# An antibody against a histidine and its acidic neighbors

A histidine sits at the end of an acidic helix on the target, a GNAT family acetyltransferase from Vibrio. The starting antibody Fv surrounded it with loops from both VH and VL. All structures here were computed, and the effect of each change was inferred from those predictions rather than measured.

Target: MTMEWLPAEDKHFARVLTRTNMTPYYDKYGIHWDDEMFDESWLHFDNFEIYNSGQRVGIVRFSHDDNAVYLRDLQIDAHHQNKGAGAATIHFAKQYCQQAAKSELRLRVFSDNPAKALYERLGFVTVGTDDSLIRMATPV

Starting design: VH: QVKLQQSGAEFVKAGASVKLSCKTSGYSFTNYGMHWVKQSPGQGLEWIGEIDNGDGKTNYNQKFKGKATLTVDKSSSTAYMHLNSLTSEDSAVYYCTSVKFNYSSWGQGTTVTVSS VL: DIELTQSPLSLPVSLGDQASISCTSSQSPDDDDSFSFLHWYLQKPGQSPKLLIYTVSNLASGVPDRFSGSGSGTDFTLKISRVEAADLGIYFCSQLAPRSLTFGGGTKLEIK

That histidine is His44. Numbering runs sequentially along each chain, without a standard antibody scheme.

## His44 and the helix

When VH F101E + VL D30E was introduced into the starting design, predicted binding declined sharply. VH Phe101 had rested against target Phe45, Asp46, Ser63 and His64, while VL Asp30 had no steady partner. The variant could not be placed reliably, perhaps because glutamate brought negative charge near Asp46.

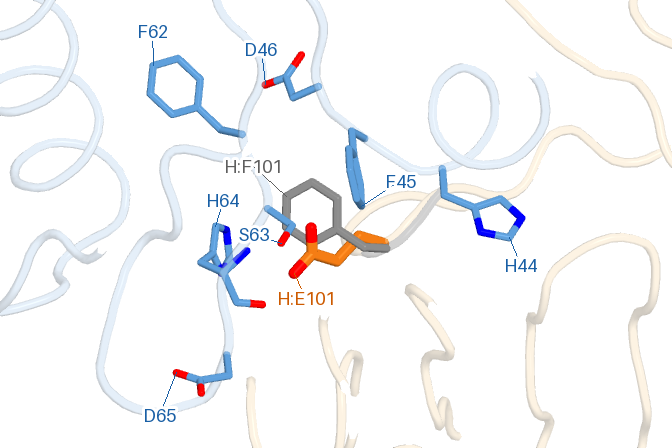
VH F101E overlaid on the earlier pose near target His44, Phe45 and Asp46, with the old side chain gray, the new one orange and target residues blue. The close-ups each come from a single predicted structure, whose polar contacts are dashed; some don't hold up in repeat predictions, and the text doesn't count them.

The VL R99F + S100T variant was predicted to bind better and became the running best. VL Phe99 gave up arginine's salt bridge to target Glu36 but kept the backbone hydrogen bond to Glu40, and lay across Glu36, Met37 and Glu40. VL Thr100 only grazed Glu40. Even an acidic helix offers a ring some nonpolar surface, here methionine and the glutamates' carbon stems.

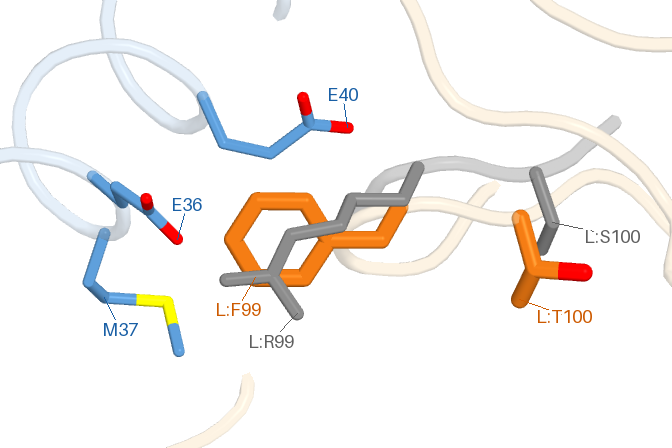
VL R99F + S100T beside target Glu36, Met37 and Glu40.

## The rim of the site

After VH K57Y + VL N58Y, expected affinity fell far below the running best, and no dependable pose emerged. VH Lys57 had no steady contact by then, but VL Asn58 had hydrogen-bonded to target Lys102 and the Asp65 backbone. Tyrosine may have been too large for that polar spot.

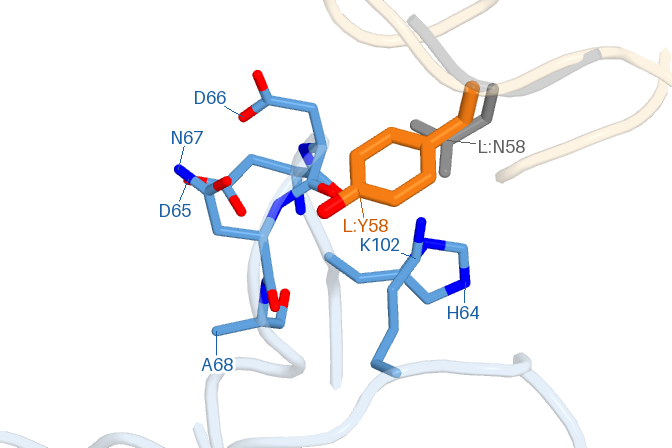
VL N58Y overlaid on the earlier pose near target Asp65, Asp66 and Lys102.

With VH N31F + VL L96T, predicted binding dropped steeply. VH Asn31 had hydrogen-bonded to the backbone of target Ala8, which a phenyl ring cannot do, and VL Leu96 had leaned on His44. Either loss could explain why the pose became uncertain.

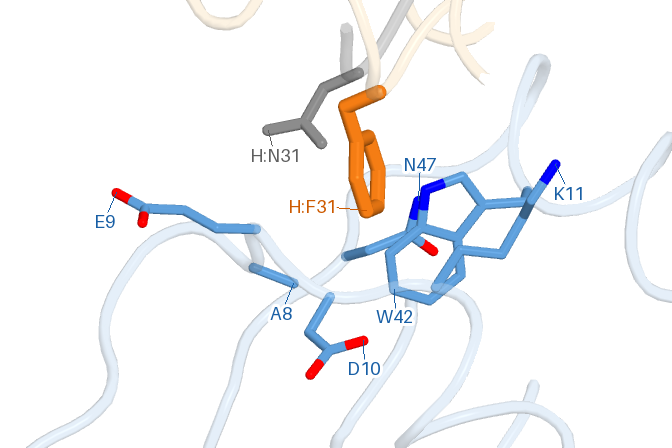
VH N31F overlaid on the earlier pose near target Ala8 and Glu9.

## The CDR3 loops

The VH K100R + F101I + N102T variant was modelled as a weaker binder. VH Lys100 had hydrogen-bonded to the backbone of target Trp42, Leu43 and Phe45, whereas arginine formed a salt bridge with Asp46. VH Ile101 lost its backbone bond to His44, and Thr102 settled against His64. The new ion pair apparently did not repay the lost bonds.

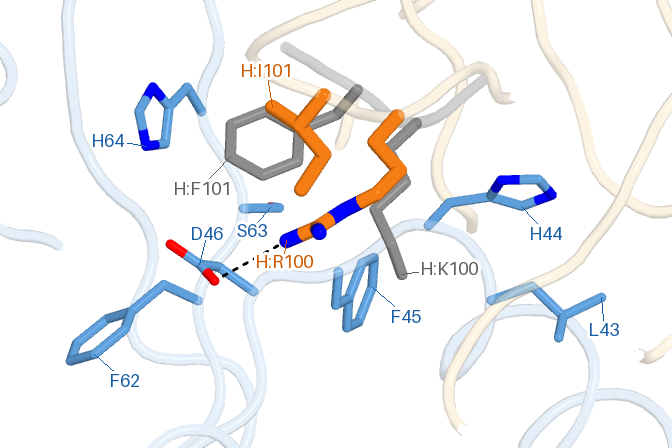
VH K100R and F101I near target Leu43, His44, Phe45 and Asp46.

After VH F101S + VL A97T, predicted affinity rose, giving a new running best. VH Ser101 let go of target Phe45 and Asp46, stayed against Ser63 and His64, and added a hydrogen bond to the His64 backbone. VL Thr97 merely brushed Glu40, so serine looked the likelier contributor.

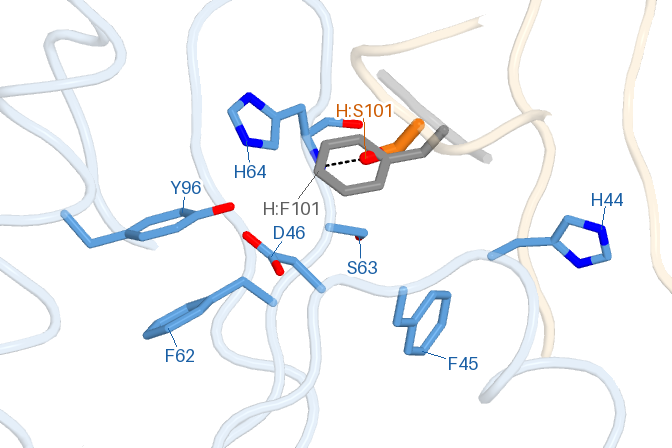
VH F101S beside target His44, Ser63 and His64.

When VH G33Q + VL P98E was introduced, computed binding declined sharply, with no trustworthy pose. VH Gly33 had been just within reach of target Leu43, and VL Pro98 had rested on Met37. Glutamine may have lacked room, while glutamate put negative charge by an acidic helix.

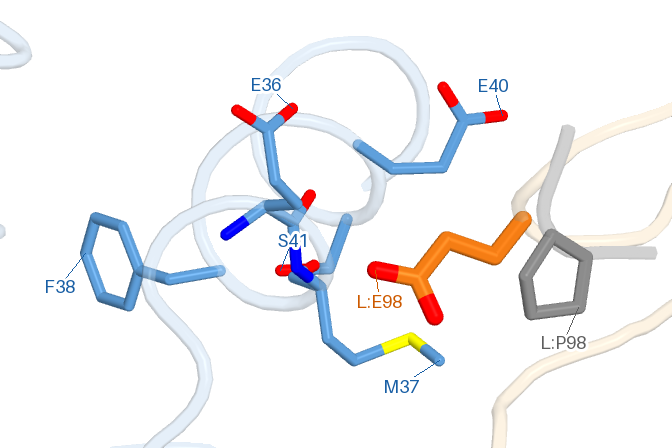
VL P98E overlaid on the earlier pose near target Glu36, Met37 and Glu40.

## The CDR1 loops and VL CDR2

The VH Y32L + VL S34T + VL L38F variant bound better in the prediction and became the running best. Before and after, VH position 32 only skimmed target Leu43, VL 34 skimmed Met37 and Arg72, and VL 38 had no steady contact. VH Asn102 gained a hydrogen bond to His64, but the changed residues' own contacts did not explain the improvement.

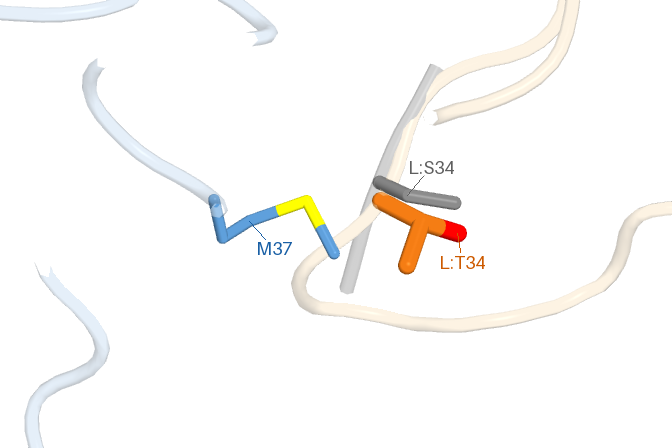
VL S34T beside target Met37.

After VL T55D + S57D, the binder showed a large loss in predicted affinity. VL Thr55 had sat against target Asp65, with Ser57 just reaching Asp66. Each new aspartate faced one of those acids, making repulsion the likely cause.

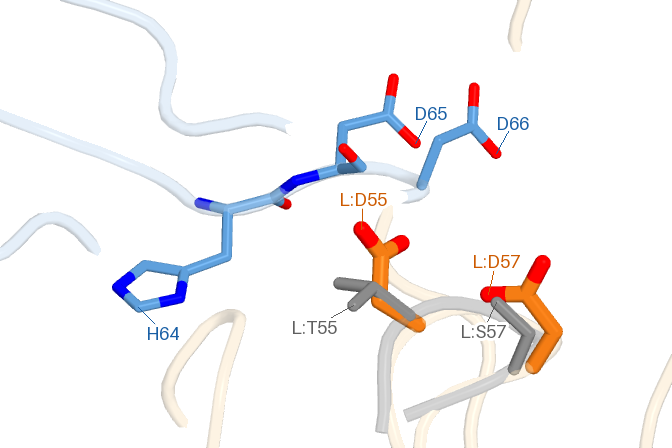
VL T55D + S57D near target Asp65 and Asp66.

## Around His64

When VH S101F + VL F99R restored those starting residues, predicted binding fell a long way. VH Phe101 regained its broad packing but lacked serine's bond to the backbone of target His64, and VH Asn102 lost hold of His64 too. VL Arg99 hardly reached Met37 and did not recover its salt bridge. This supported the earlier substitutions as a pair.

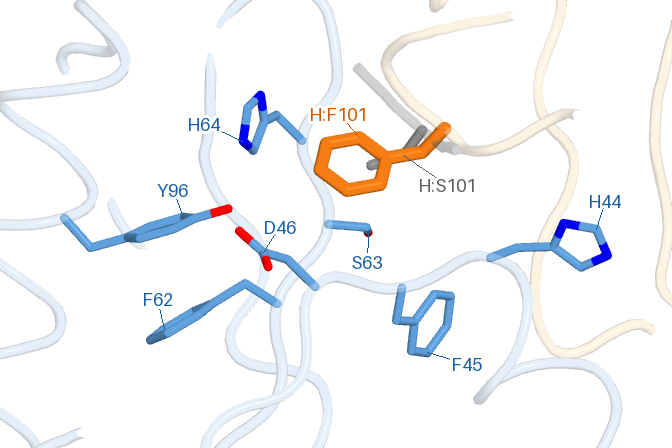
VH S101F near target Phe45, Asp46, Ser63 and His64.

The VH V99T + VL N58S variant brought no clear predicted gain or loss, so the running best stood. VH position 99 stayed marginal to target Leu43 and His44. VL Ser58 kept the hydrogen bond to Lys102 but lost those to the Asp65 and Asp66 backbone, suggesting that these were dispensable.

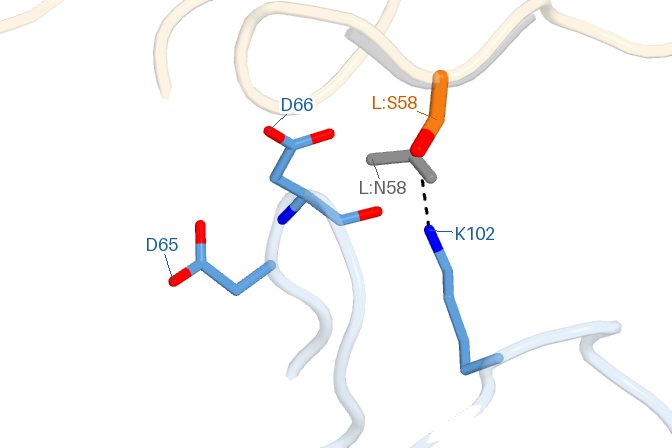
VL N58S beside target Asp65, Asp66 and Lys102.

After VH S101A + VL T55F, expected affinity was lower. Lacking a hydroxyl, VH Ala101 lost the bond to the backbone of target His64, though its own backbone bonded to His44. VL Phe55 spread onto His64 as well as Asp65, and the hydrogen bond from VH Asn102 to His64 disappeared. Added packing seemed a poor substitute for those polar contacts.

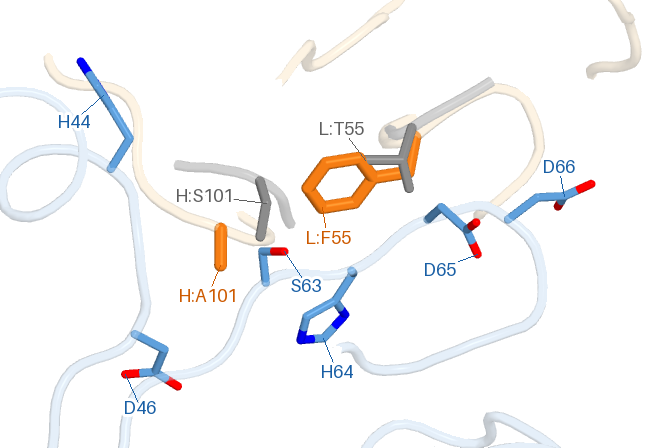
VH S101A + VL T55F near target His44, His64 and Asp65.

With VH S101T + VH N102D + VL D33E, predicted binding held steady, leaving the running best in place. VH Thr101 preserved the bond to the backbone of target His64 and added one to His44. That may have offset VH Asp102, which lost its hydrogen bond to His64 and lay near Asp46. VL position 33 stayed peripheral.

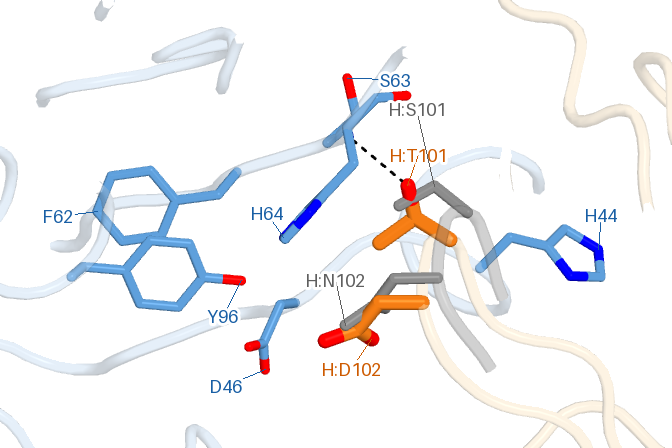
VH S101T + N102D near target His44, Asp46 and His64.

## The helix and the Asp65 loop

The VH E50R + D52T + S101H variant was predicted to bind far worse. VH Arg50 turned a like-charge encounter with target Glu40 into a salt bridge, but Thr52 gave up the bridge to Lys11. VH His101 still bonded to the His64 backbone, yet the bond from VH Lys100 to the Phe45 backbone vanished. The lost bridge or histidine's bulk could have been responsible.

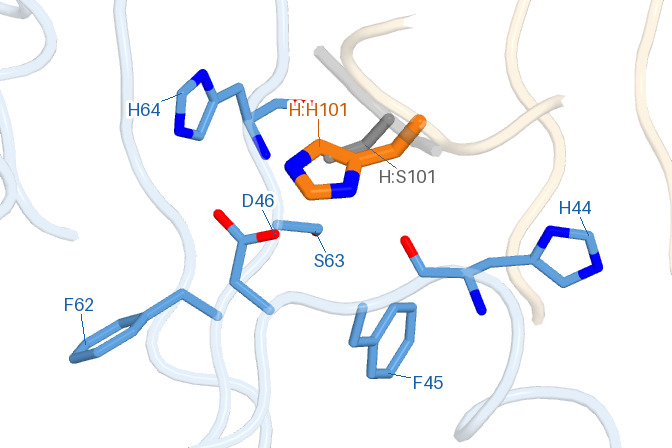
VH S101H near target His44, Phe45 and His64.

After VH K100I + VL F99H, modelled affinity dropped heavily. VH Ile100 still touched target His44 but could not replace lysine's hydrogen bonds to the Leu43 and Phe45 backbone. VL His99 gained a hydrogen bond to Glu40 while losing its packing on Glu36 and Met37.

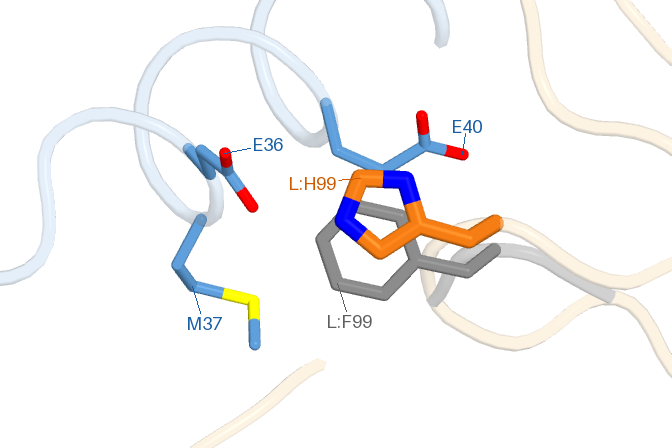
VL F99H beside target Glu36, Met37 and Glu40.

When VL Y54F + T55L was introduced, predicted binding declined steeply. Removing the hydroxyl of VL Tyr54, a framework residue, removed its hydrogen bond to target Lys102. VL Leu55 reached His64 as well as Asp65, and VL Asn58 lost its bond to the Asp65 backbone. A greasier surface probably suited this charged edge poorly.

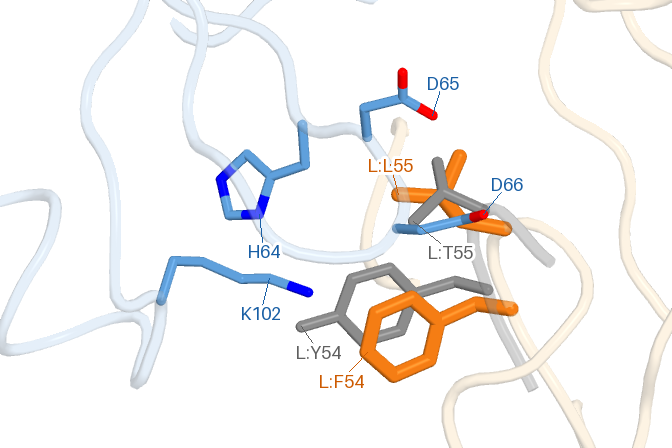
VL Y54F + T55L near target His64, Asp65 and Lys102.

## What the target wants

The best design carried VH Y32L + F101S and VL S34T + L38F + A97T + R99F + S100T. It had a confidently modelled interface and was predicted to bind far better than the start.

Final design: VH: QVKLQQSGAEFVKAGASVKLSCKTSGYSFTNLGMHWVKQSPGQGLEWIGEIDNGDGKTNYNQKFKGKATLTVDKSSSTAYMHLNSLTSEDSAVYYCTSVKSNYSSWGQGTTVTVSS VL: DIELTQSPLSLPVSLGDQASISCTSSQSPDDDDTFSFFHWYLQKPGQSPKLLIYTVSNLASGVPDRFSGSGSGTDFTLKISRVEAADLGIYFCSQLTPFTLTFGGGTKLEIK

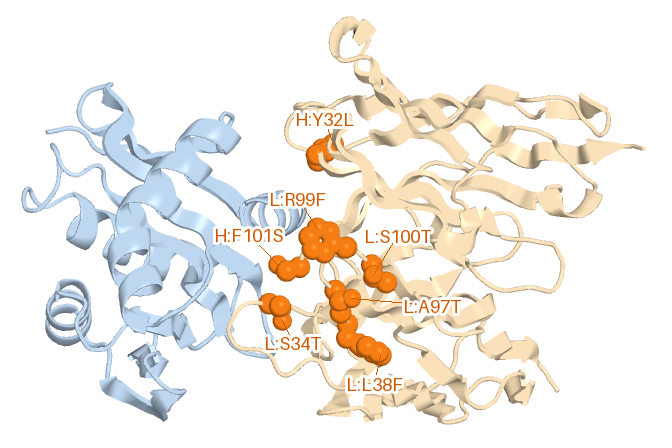
The final complex, with the target pale blue, the binder pale orange and side chains that differ from the start as orange spheres.

Changes always came in groups, so preferences at single positions remain inferences. The predictions favored lysine at VH 100, whose amine suited the target backbone at the helix end, with VL Phe35 and Leu96 also enclosing His44. They favored a small hydroxyl side chain, serine or threonine, at VH 101 against His64, and phenylalanine at VL 99 beside VL Pro98 over Met37.

At the rim, they favored retaining VH Asn31 by target Ala8, VH Asp52 by Lys11, and VL Tyr54 plus a small polar residue at VL 58 by Lys102. They disfavored acids facing Asp65 and Asp66, bulk at VH 101 or VL 55, and trading existing hydrogen bonds for a salt bridge or extra packing.